Student: The target is Universal stress protein, with this sequence: MGKRGSALHVVVGVDGSPSSHAALRWAVQYAELIGGDVVAVAAWELPWAYGWSAPAVDPTFDRTIAEQGLVNQVHEVLGESGAARVRKRLVKGNPVEVLLSEAEGAKALVVGSRGMGGFRRTLLGSVSQQCALHATCPVVIVRATVEVTDSGTQAE

The starting minibinder is: MSEKERRRLEIFLEHARIFYEVLKREYGLDEEGRREFIKAIKIYGKPYIRADDGEAVYVDIPVPLKGGRRVEILVVLRAAR

Predicted complex (target, then binder):
Amino acid sequence: MGKRGSALHVVVGVDGSPSSHAALRWAVQYAELIGGDVVAVAAWELPWAYGWSAPAVDPTFDRTIAEQGLVNQVHEVLGESGAARVRKRLVKGNPVEVLLSEAEGAKALVVGSRGMGGFRRTLLGSVSQQCALHATCPVVIVRATVEVTDSGTQAE
Amino acid sequence: MSEKERRRLEIFLEHARIFYEVLKREYGLDEEGRREFIKAIKIYGKPYIRADDGEAVYVDIPVPLKGGRRVEILVVLRAAR
């Protein structure tokens, strides 16, 4: 049982966005080709983490719901058999800090170009930008499919 | 070529084979897509290297697909520890 699973593994960040789902599919193919494992990581934190407290808020807000959400996303993206081959880790904390920590020793960190909370139309969201800046392993940033609309070629 | 540049090239080339196979499996690369990928892995093909800031190399890999669609993959390769 003493395999070096952590030596050949790919970490992928999953936050429900289409880009993160594309990243998950990329990570699965990548890991399969290297004979490694996939770890799908979701970060969760309570809204009061912005520096004030609402202690009457239900603390079960909370890990169980977030965990089920991660499991459901992986299943929806990869199907039943694909999801069974992916390790799921829900980690409390800031998404950037969580992903960087989980990616230590990984073969690659795979993330989408933007997350669920991105309002910018820029190339990178804050999470992917910070991961690219600080990760100690290669980072692959996946952008969802973009349509090309050169109508000149369509006029035939 | 400096030692940092050589190391970054080695890291990129190690991953390039895998990137190509993922693109084939996930998106069904055709002949044009294969040629575009090959351009992206050439170190001297500057149109595909978005930035090199001394700490990391940013490589943009635009992959054309059937039906006029495309996917964009940005690979960030950092210097070795």

Tutor: The structures and binding effects we discuss, however plausible, are computed predictions rather than measurements.

Student: In the first round, is the binder predicted to attach better after His15Phe/Ile18Leu?

Tutor: No, it is predicted to attach less well. In the binder's first helix, His15 hydrogen-bonds to target Tyr30 and rests against it, while Ile18 lies against target Tyr30, Leu33 and Ile34. Phenylalanine cannot make that hydrogen bond, which may matter, but the variant has no reliable placement and neither change is tested alone. The starting design stays.

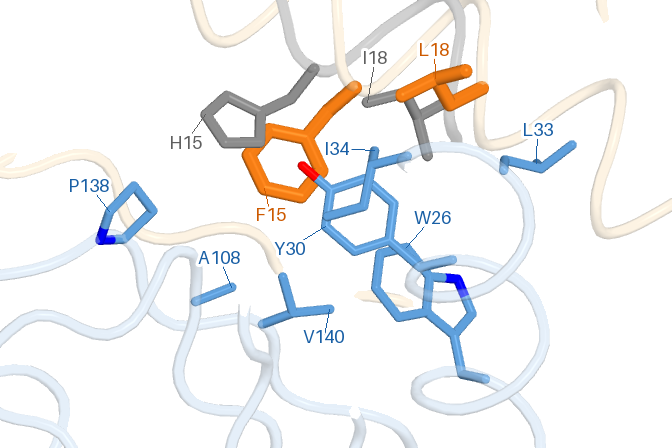
His15Phe/Ile18Leu near target Tyr30, Leu33 and Ile34, with old side chains gray, new ones orange and target residues blue. Here and below, any dashes link polar atoms that lie close in one sampled model; a bond that most other predictions lack is treated as absent in the text.

Student: Does predicted binding go down after Val75Ala?

Tutor: No, predicted binding goes up. Val75, in the binder's second strand, only grazes target Val139, whereas alanine settles against target Val140. This strand pairs with a target strand through backbone hydrogen bonds, and a smaller side chain may let the two fit more comfortably. Ala75 is carried forward.

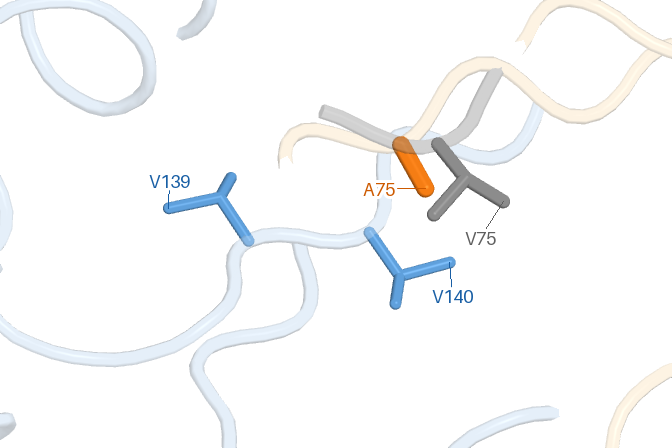
Val75Ala beside target Val139 and Val140.

Student: What is the predicted effect of Arg25Tyr/Arg78Met/Arg81Pro on binding?

Tutor: Strongly negative. Binder Arg25 lies against target Gln29 and Leu33 and forms a salt bridge with Glu32. Binder Arg78 hydrogen-bonds to the target backbone at Ala132 and Ala135, while the terminal Arg81 just brushes target Thr136. Losing those polar links could be costly, but the variant cannot be placed with confidence, and no single change can be blamed.

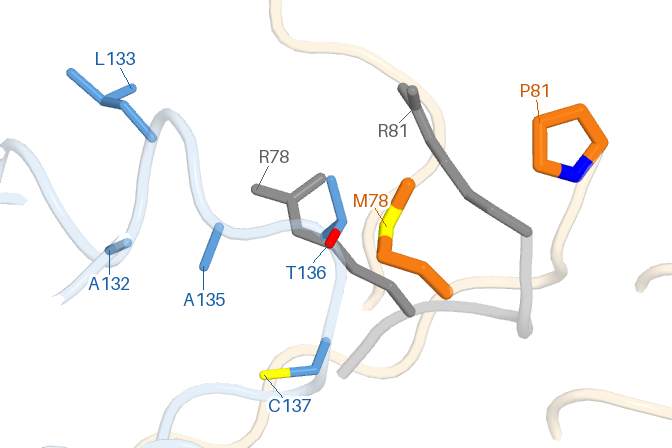
Arg78Met/Arg81Pro overlaid on the earlier design's pose, near target Ala132, Ala135 and Thr136.

Student: Would Arg25Trp give me a better binder than the best design so far?

Tutor: No, a worse one is predicted. Tryptophan keeps the contact with target Gln29 but loses Leu33 and the salt bridge to Glu32. Binder Ala75 also slips off target Val140. A rigid, neutral ring seems to suit this stretch of target helix less well than a flexible, charged arginine.

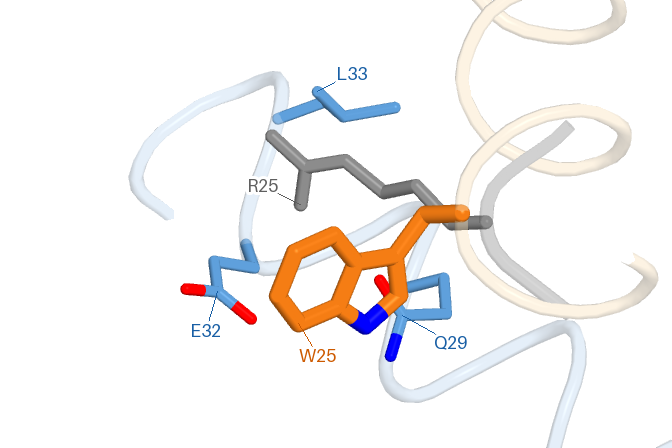
Arg25Trp beside target Gln29, Glu32 and Leu33.

Student: Does the binder attach better after Ala75Lys?

Tutor: No, it is predicted to attach far less well. Alanine's methyl group sits against target Val140, and lysine would bring a long, charged chain into that nonpolar spot. Crowding and buried charge are plausible reasons, though no dependable bound structure emerges to show either.

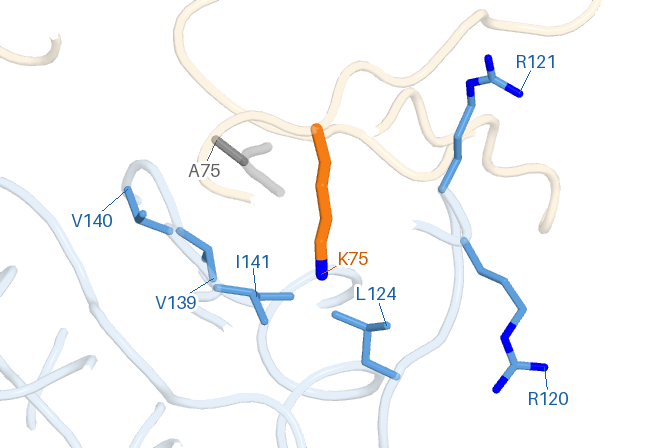
Ala75Lys overlaid on the earlier design's pose, near target Val139, Val140 and Ile141.

Student: And after Ala75Asp, does binding go down?

Tutor: Yes, predicted binding falls sharply, and the binder's placement is again uncertain. Aspartate is shorter than lysine and oppositely charged, so the spot beside target Val140 appears to reject either charge. Aspartate is also generally a poor strand former.

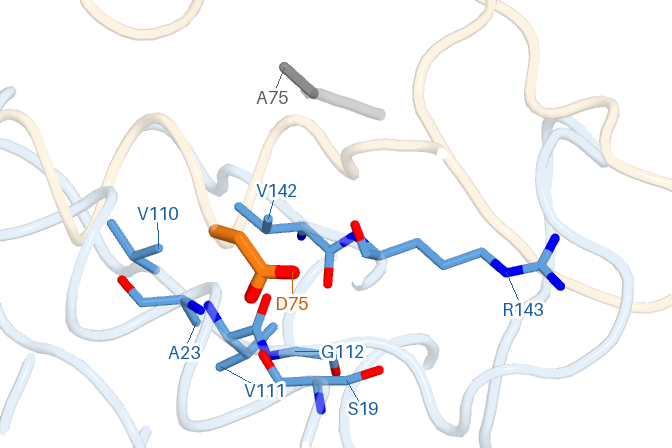
Ala75Asp overlaid on the earlier design's pose, with target Val110, Val142 and Arg143 among the residues drawn.

Student: What is the predicted effect of Ala75Ile?

Tutor: Negative. Isoleucine loses the contact with target Val140 and only skims Val139, much as the original valine does. Binder Arg78 gains a contact with target Leu133, but the design still falls behind. Since isoleucine is nonpolar and suits strands, its size is the likely problem. Ala75 stays.

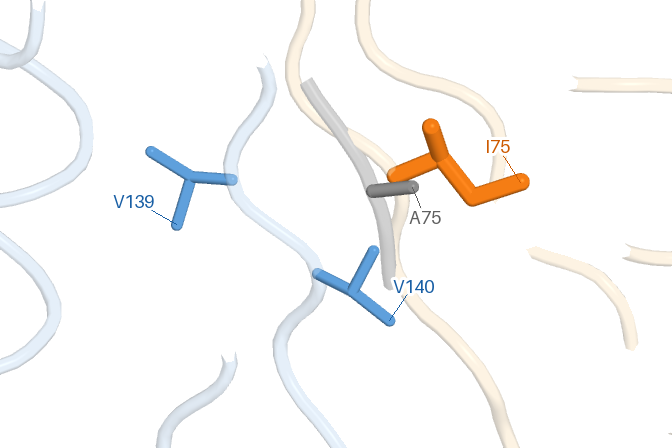
Ala75Ile beside target Val139 and Val140.

Student: Would Lys46Glu/Leu74Ile give me a better binder?

Tutor: Yes, a better one is predicted, and both changes are kept. Position 46, in the binder's second helix, has no lasting target contact with either residue. At strand position 74, isoleucine keeps the backbone hydrogen bond and packing with target Ile141 but gives up Leu124. These contacts do not explain the gain. Isoleucine may steady the strand, or the charge reversal may help indirectly.

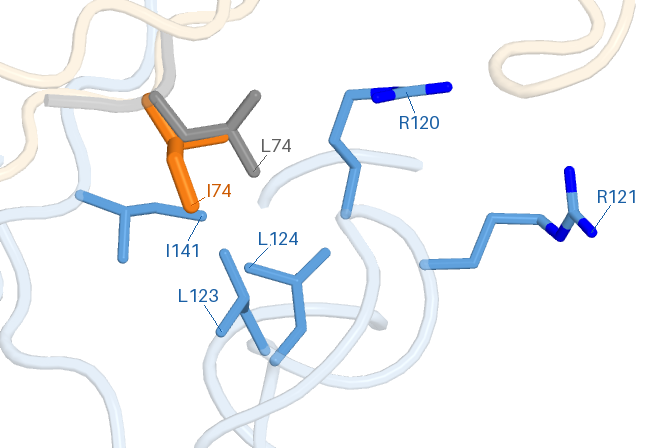
Leu74Ile near target Leu124 and Ile141.

Student: Does the binder attach better after Arg70Lys/Val71Glu/Ala75Gln?

Tutor: No, predicted attachment is much weaker. Beforehand, binder Arg70 hydrogen-bonds through its backbone to target Thr145 and leans on Val148, binder Val71 grazes target Arg143 and Ala144, and binder Ala75 meets target Val140. The variant has no trustworthy pose. Glutamine fits the pattern of larger residues faring badly at 75, but the other changes may contribute.

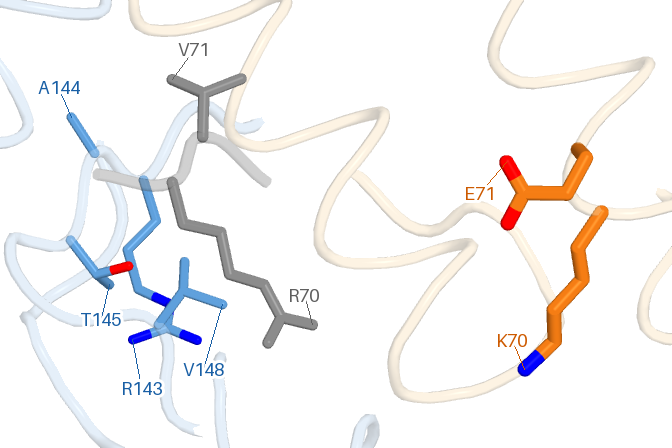
Arg70Lys/Val71Glu overlaid on the earlier design's pose, near target Arg143, Thr145 and Val148.

Student: Does binding drop after Phe19Leu/Ile49Val?

Tutor: Yes, the predicted drop is large. Binder Phe19 reaches from the first helix to target Trp26 and Val140, while Ile49, in the second helix, hardly meets target Ala132 and Leu133. Leucine may fail to fill the ring's space between the target's helix and strand, although there is no reliable pose to confirm it.

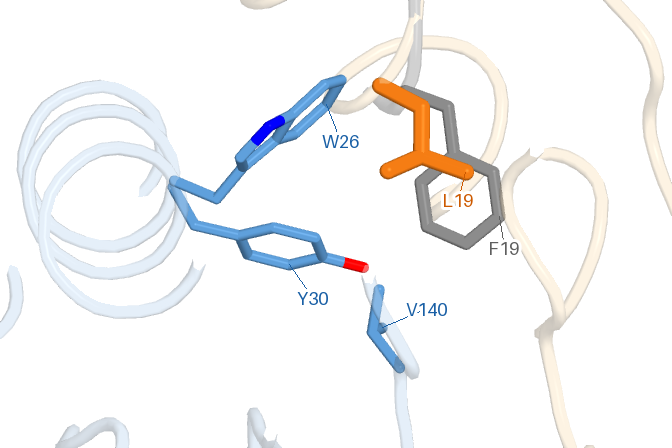
Phe19Leu near target Trp26, Tyr30 and Val140.

Student: What is the predicted effect of Phe19Ile/Ile49Val?

Tutor: Negative. Binder Ile19 still touches target Trp26 but no longer reaches Val140, and binder Val49 has no persistent target contact. Both aliphatic replacements at 19 accompany a loss, suggesting that an aromatic ring fits better. Both come with Ile49Val, however, so its share is unknown.

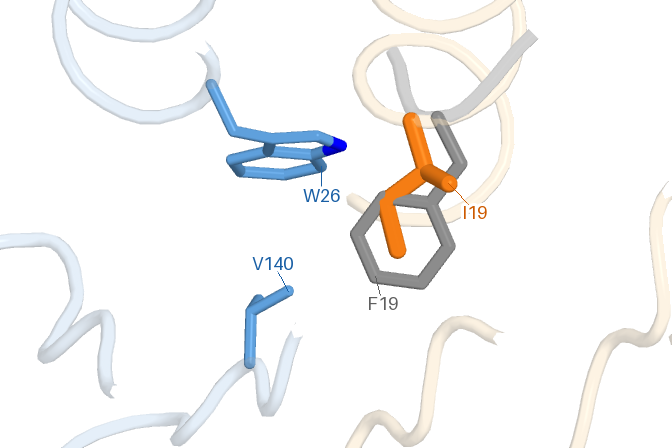
Phe19Ile beside target Trp26 and Val140.

Student: Would Glu21Gln give me a better binder?

Tutor: No, an equivalent one is predicted. Either side chain at this helix position rests against target Leu33. They are similar in length and shape, so the contact probably does not depend on charge. The best design so far keeps Glu21.

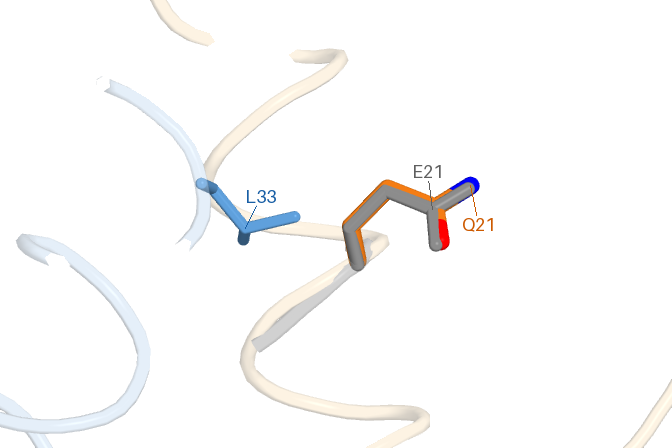
Glu21Gln beside target Leu33.

Student: Does the binder attach better with Arg25Tyr alone?

Tutor: No, it is predicted to attach less well. Binder Arg25 touches target Gln29 and Leu33, while tyrosine, like tryptophan, keeps only Gln29. The best design so far lacks the salt bridge to target Glu32, so losing it cannot explain both results. Arginine's flexible reach toward Leu33 is a more consistent explanation.

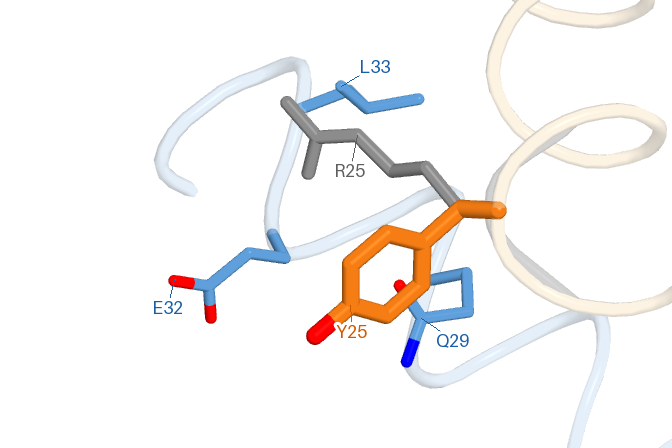
Arg25Tyr near target Gln29, Glu32 and Leu33.

Student: Does binding go down after Pro62Asp?

Tutor: No, predicted binding rises, and Asp62 is carried forward. Neither residue at this position in the binder's first strand holds a contact with the target, and binder Leu23 loses its contact with target Trp26, so the contacts offer no explanation. Replacing proline restores a backbone NH, which might help the binder's own fold.

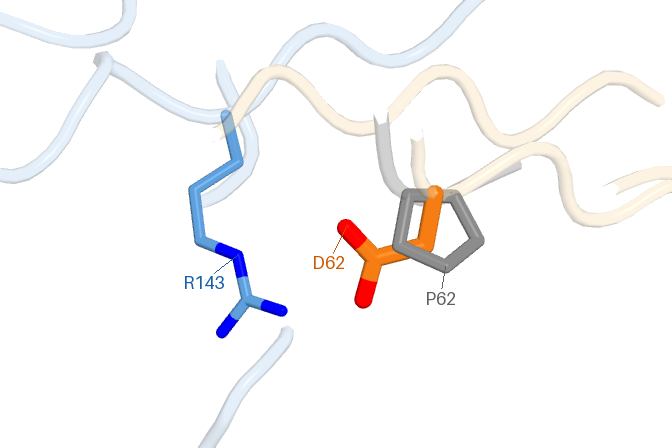
Pro62Asp shown with target Arg143.

Student: What is the predicted effect of Gly68Ala/Val71Ile/Glu72Leu?

Tutor: Strongly negative. Along the second strand, Ala68 just brushes target Val148, and position 71 still only grazes target Arg143. Leu72 keeps the backbone hydrogen bond to Arg143 but trades the salt bridge for packing. Binder Glu26 also loses its salt bridge to target Arg25, although binder His15 and Arg78 gain hydrogen bonds. Lost charge pairing or lost glycine flexibility could be responsible, but this round cannot separate them.

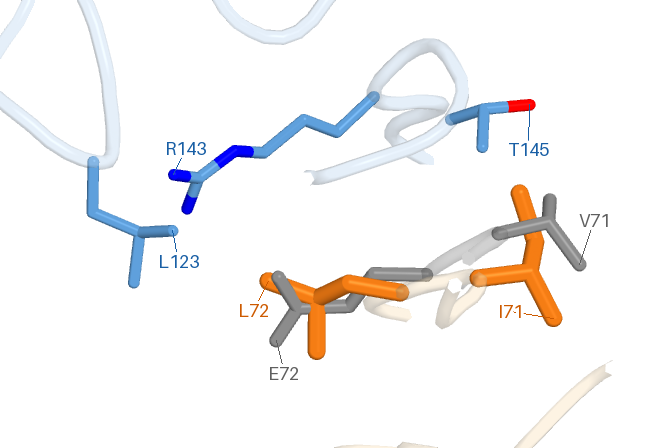
Val71Ile/Glu72Leu near target Leu123, Arg143 and Thr145.

Student: Would Ile18Leu/Phe19Tyr/Ala56Pro give me a better binder?

Tutor: Yes, a far better one is predicted, and all three changes are kept. Binder Leu18 retains target Tyr30 and Leu33 and adds Ile34. Binder Tyr19 retains target Trp26 and Val140 and adds Tyr30. Position 56, in the first strand, still has no stable target contact. Elsewhere, binder Tyr58 meets target Ala132, and binder Gly68 and Arg70 gain backbone hydrogen bonds to target Val148 and Val146.

Fuller helix packing and longer strand pairing plausibly both help. No one change earns the credit, and Ile18Leu also appears in the first round's loss.

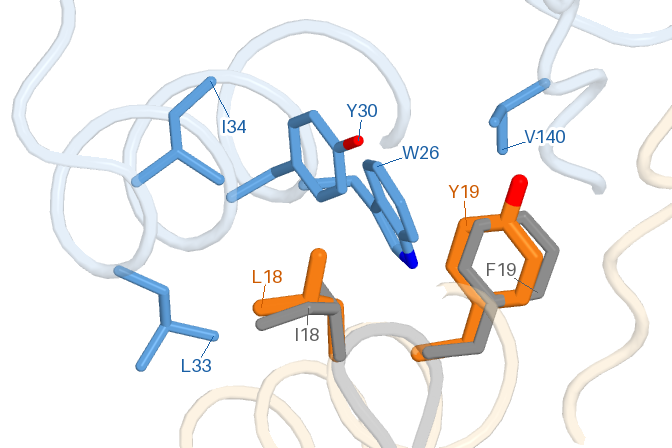
Ile18Leu/Phe19Tyr beside target Trp26, Tyr30, Leu33, Ile34 and Val140.

Student: Does the binder attach better after Arg70Tyr/Val71Met/Ile73Lys?

Tutor: No, it is predicted to attach far less well. Binder Tyr70 preserves arginine's contacts with target Val146 and Val148, and position 71 remains marginal. Binder Ile73 nestles among target Trp26, Val140 and Val142, whereas lysine loses Val142 and brings a charge into that nonpolar cluster. That is a likely cause, though not isolated. Binder Glu26 also loses its salt bridge to target Arg25.

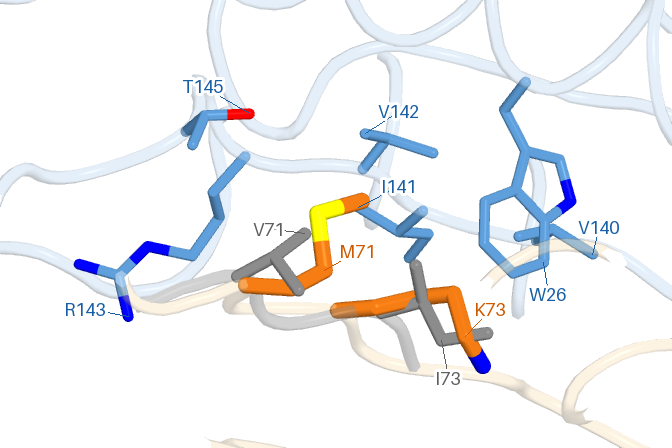
Val71Met/Ile73Lys near target Trp26, Val140, Val142 and Thr145.

Student: Does binding go down after Glu21Asp/Arg69Glu/Glu72Met?

Tutor: No, predicted binding stays about level, so these changes are not kept. Binder Asp21 still touches target Leu33, and binder Glu69 sits more closely against target Val146 and Glu147. Met72 keeps the backbone hydrogen bond to target Arg143, with packing replacing the salt bridge. Meanwhile, binder Arg25 pairs with target Glu32, and binder Ile73 loses target Val140. The salt bridge at 72 thus seems dispensable here, though gains may be masking losses.

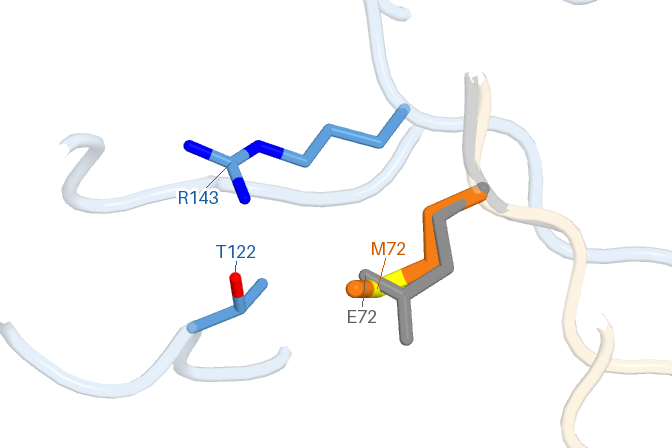
Glu72Met near target Thr122 and Arg143.

Student: Which design is best overall?

Tutor: The one carrying Ile18Leu/Phe19Tyr/Lys46Glu/Ala56Pro/Pro62Asp/Leu74Ile/Val75Ala. It is predicted to bind far better than the start, with a confidently modelled interface.

Its sequence is: MSEKERRRLEIFLEHARLYYEVLKREYGLDEEGRREFIKAIKIYGEPYIRADDGEPVYVDIDVPLKGGRRVEIIAVLRAAR

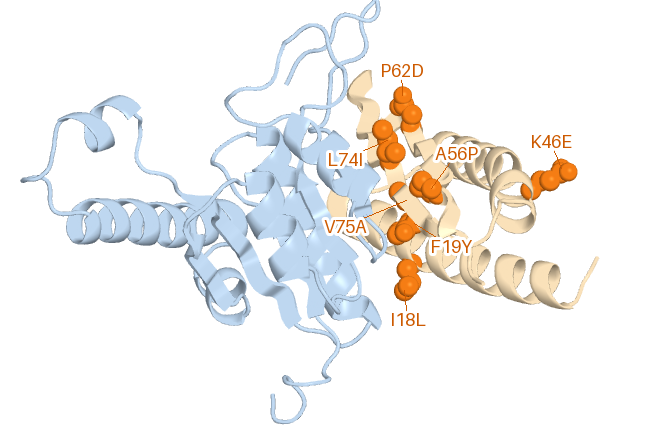
The whole final complex, with the target pale blue, the binder pale orange and side chains that differ from the start as orange spheres.

Student: So what does this target want from a binder?

Tutor: The predictions favor a helix and a strand working together. On the helix, they favor an aromatic residue at 19 against target Trp26, Tyr30 and Val140, flanked by nonpolar Leu18 and Val22. Arginine fares better than an aromatic ring at 25, binder Glu26 pairs with target Arg25, and position 21 tolerates similar polar residues.

On the strand, they favor backbone hydrogen bonds from binder 68, 70, 72, 74 and 76 to target Val148, Val146, Arg143, Ile141 and Val139, with binder Arg78 holding the target backbone at Leu133 and Ala135. Nonpolar side chains suit 73, 74, 76 and 77, and the clearest single preference is for a small alanine at 75.

They argue against bulk or charge at 75 and, less certainly because those changes come in groups, against a charge at 73 or losing the ring at 19.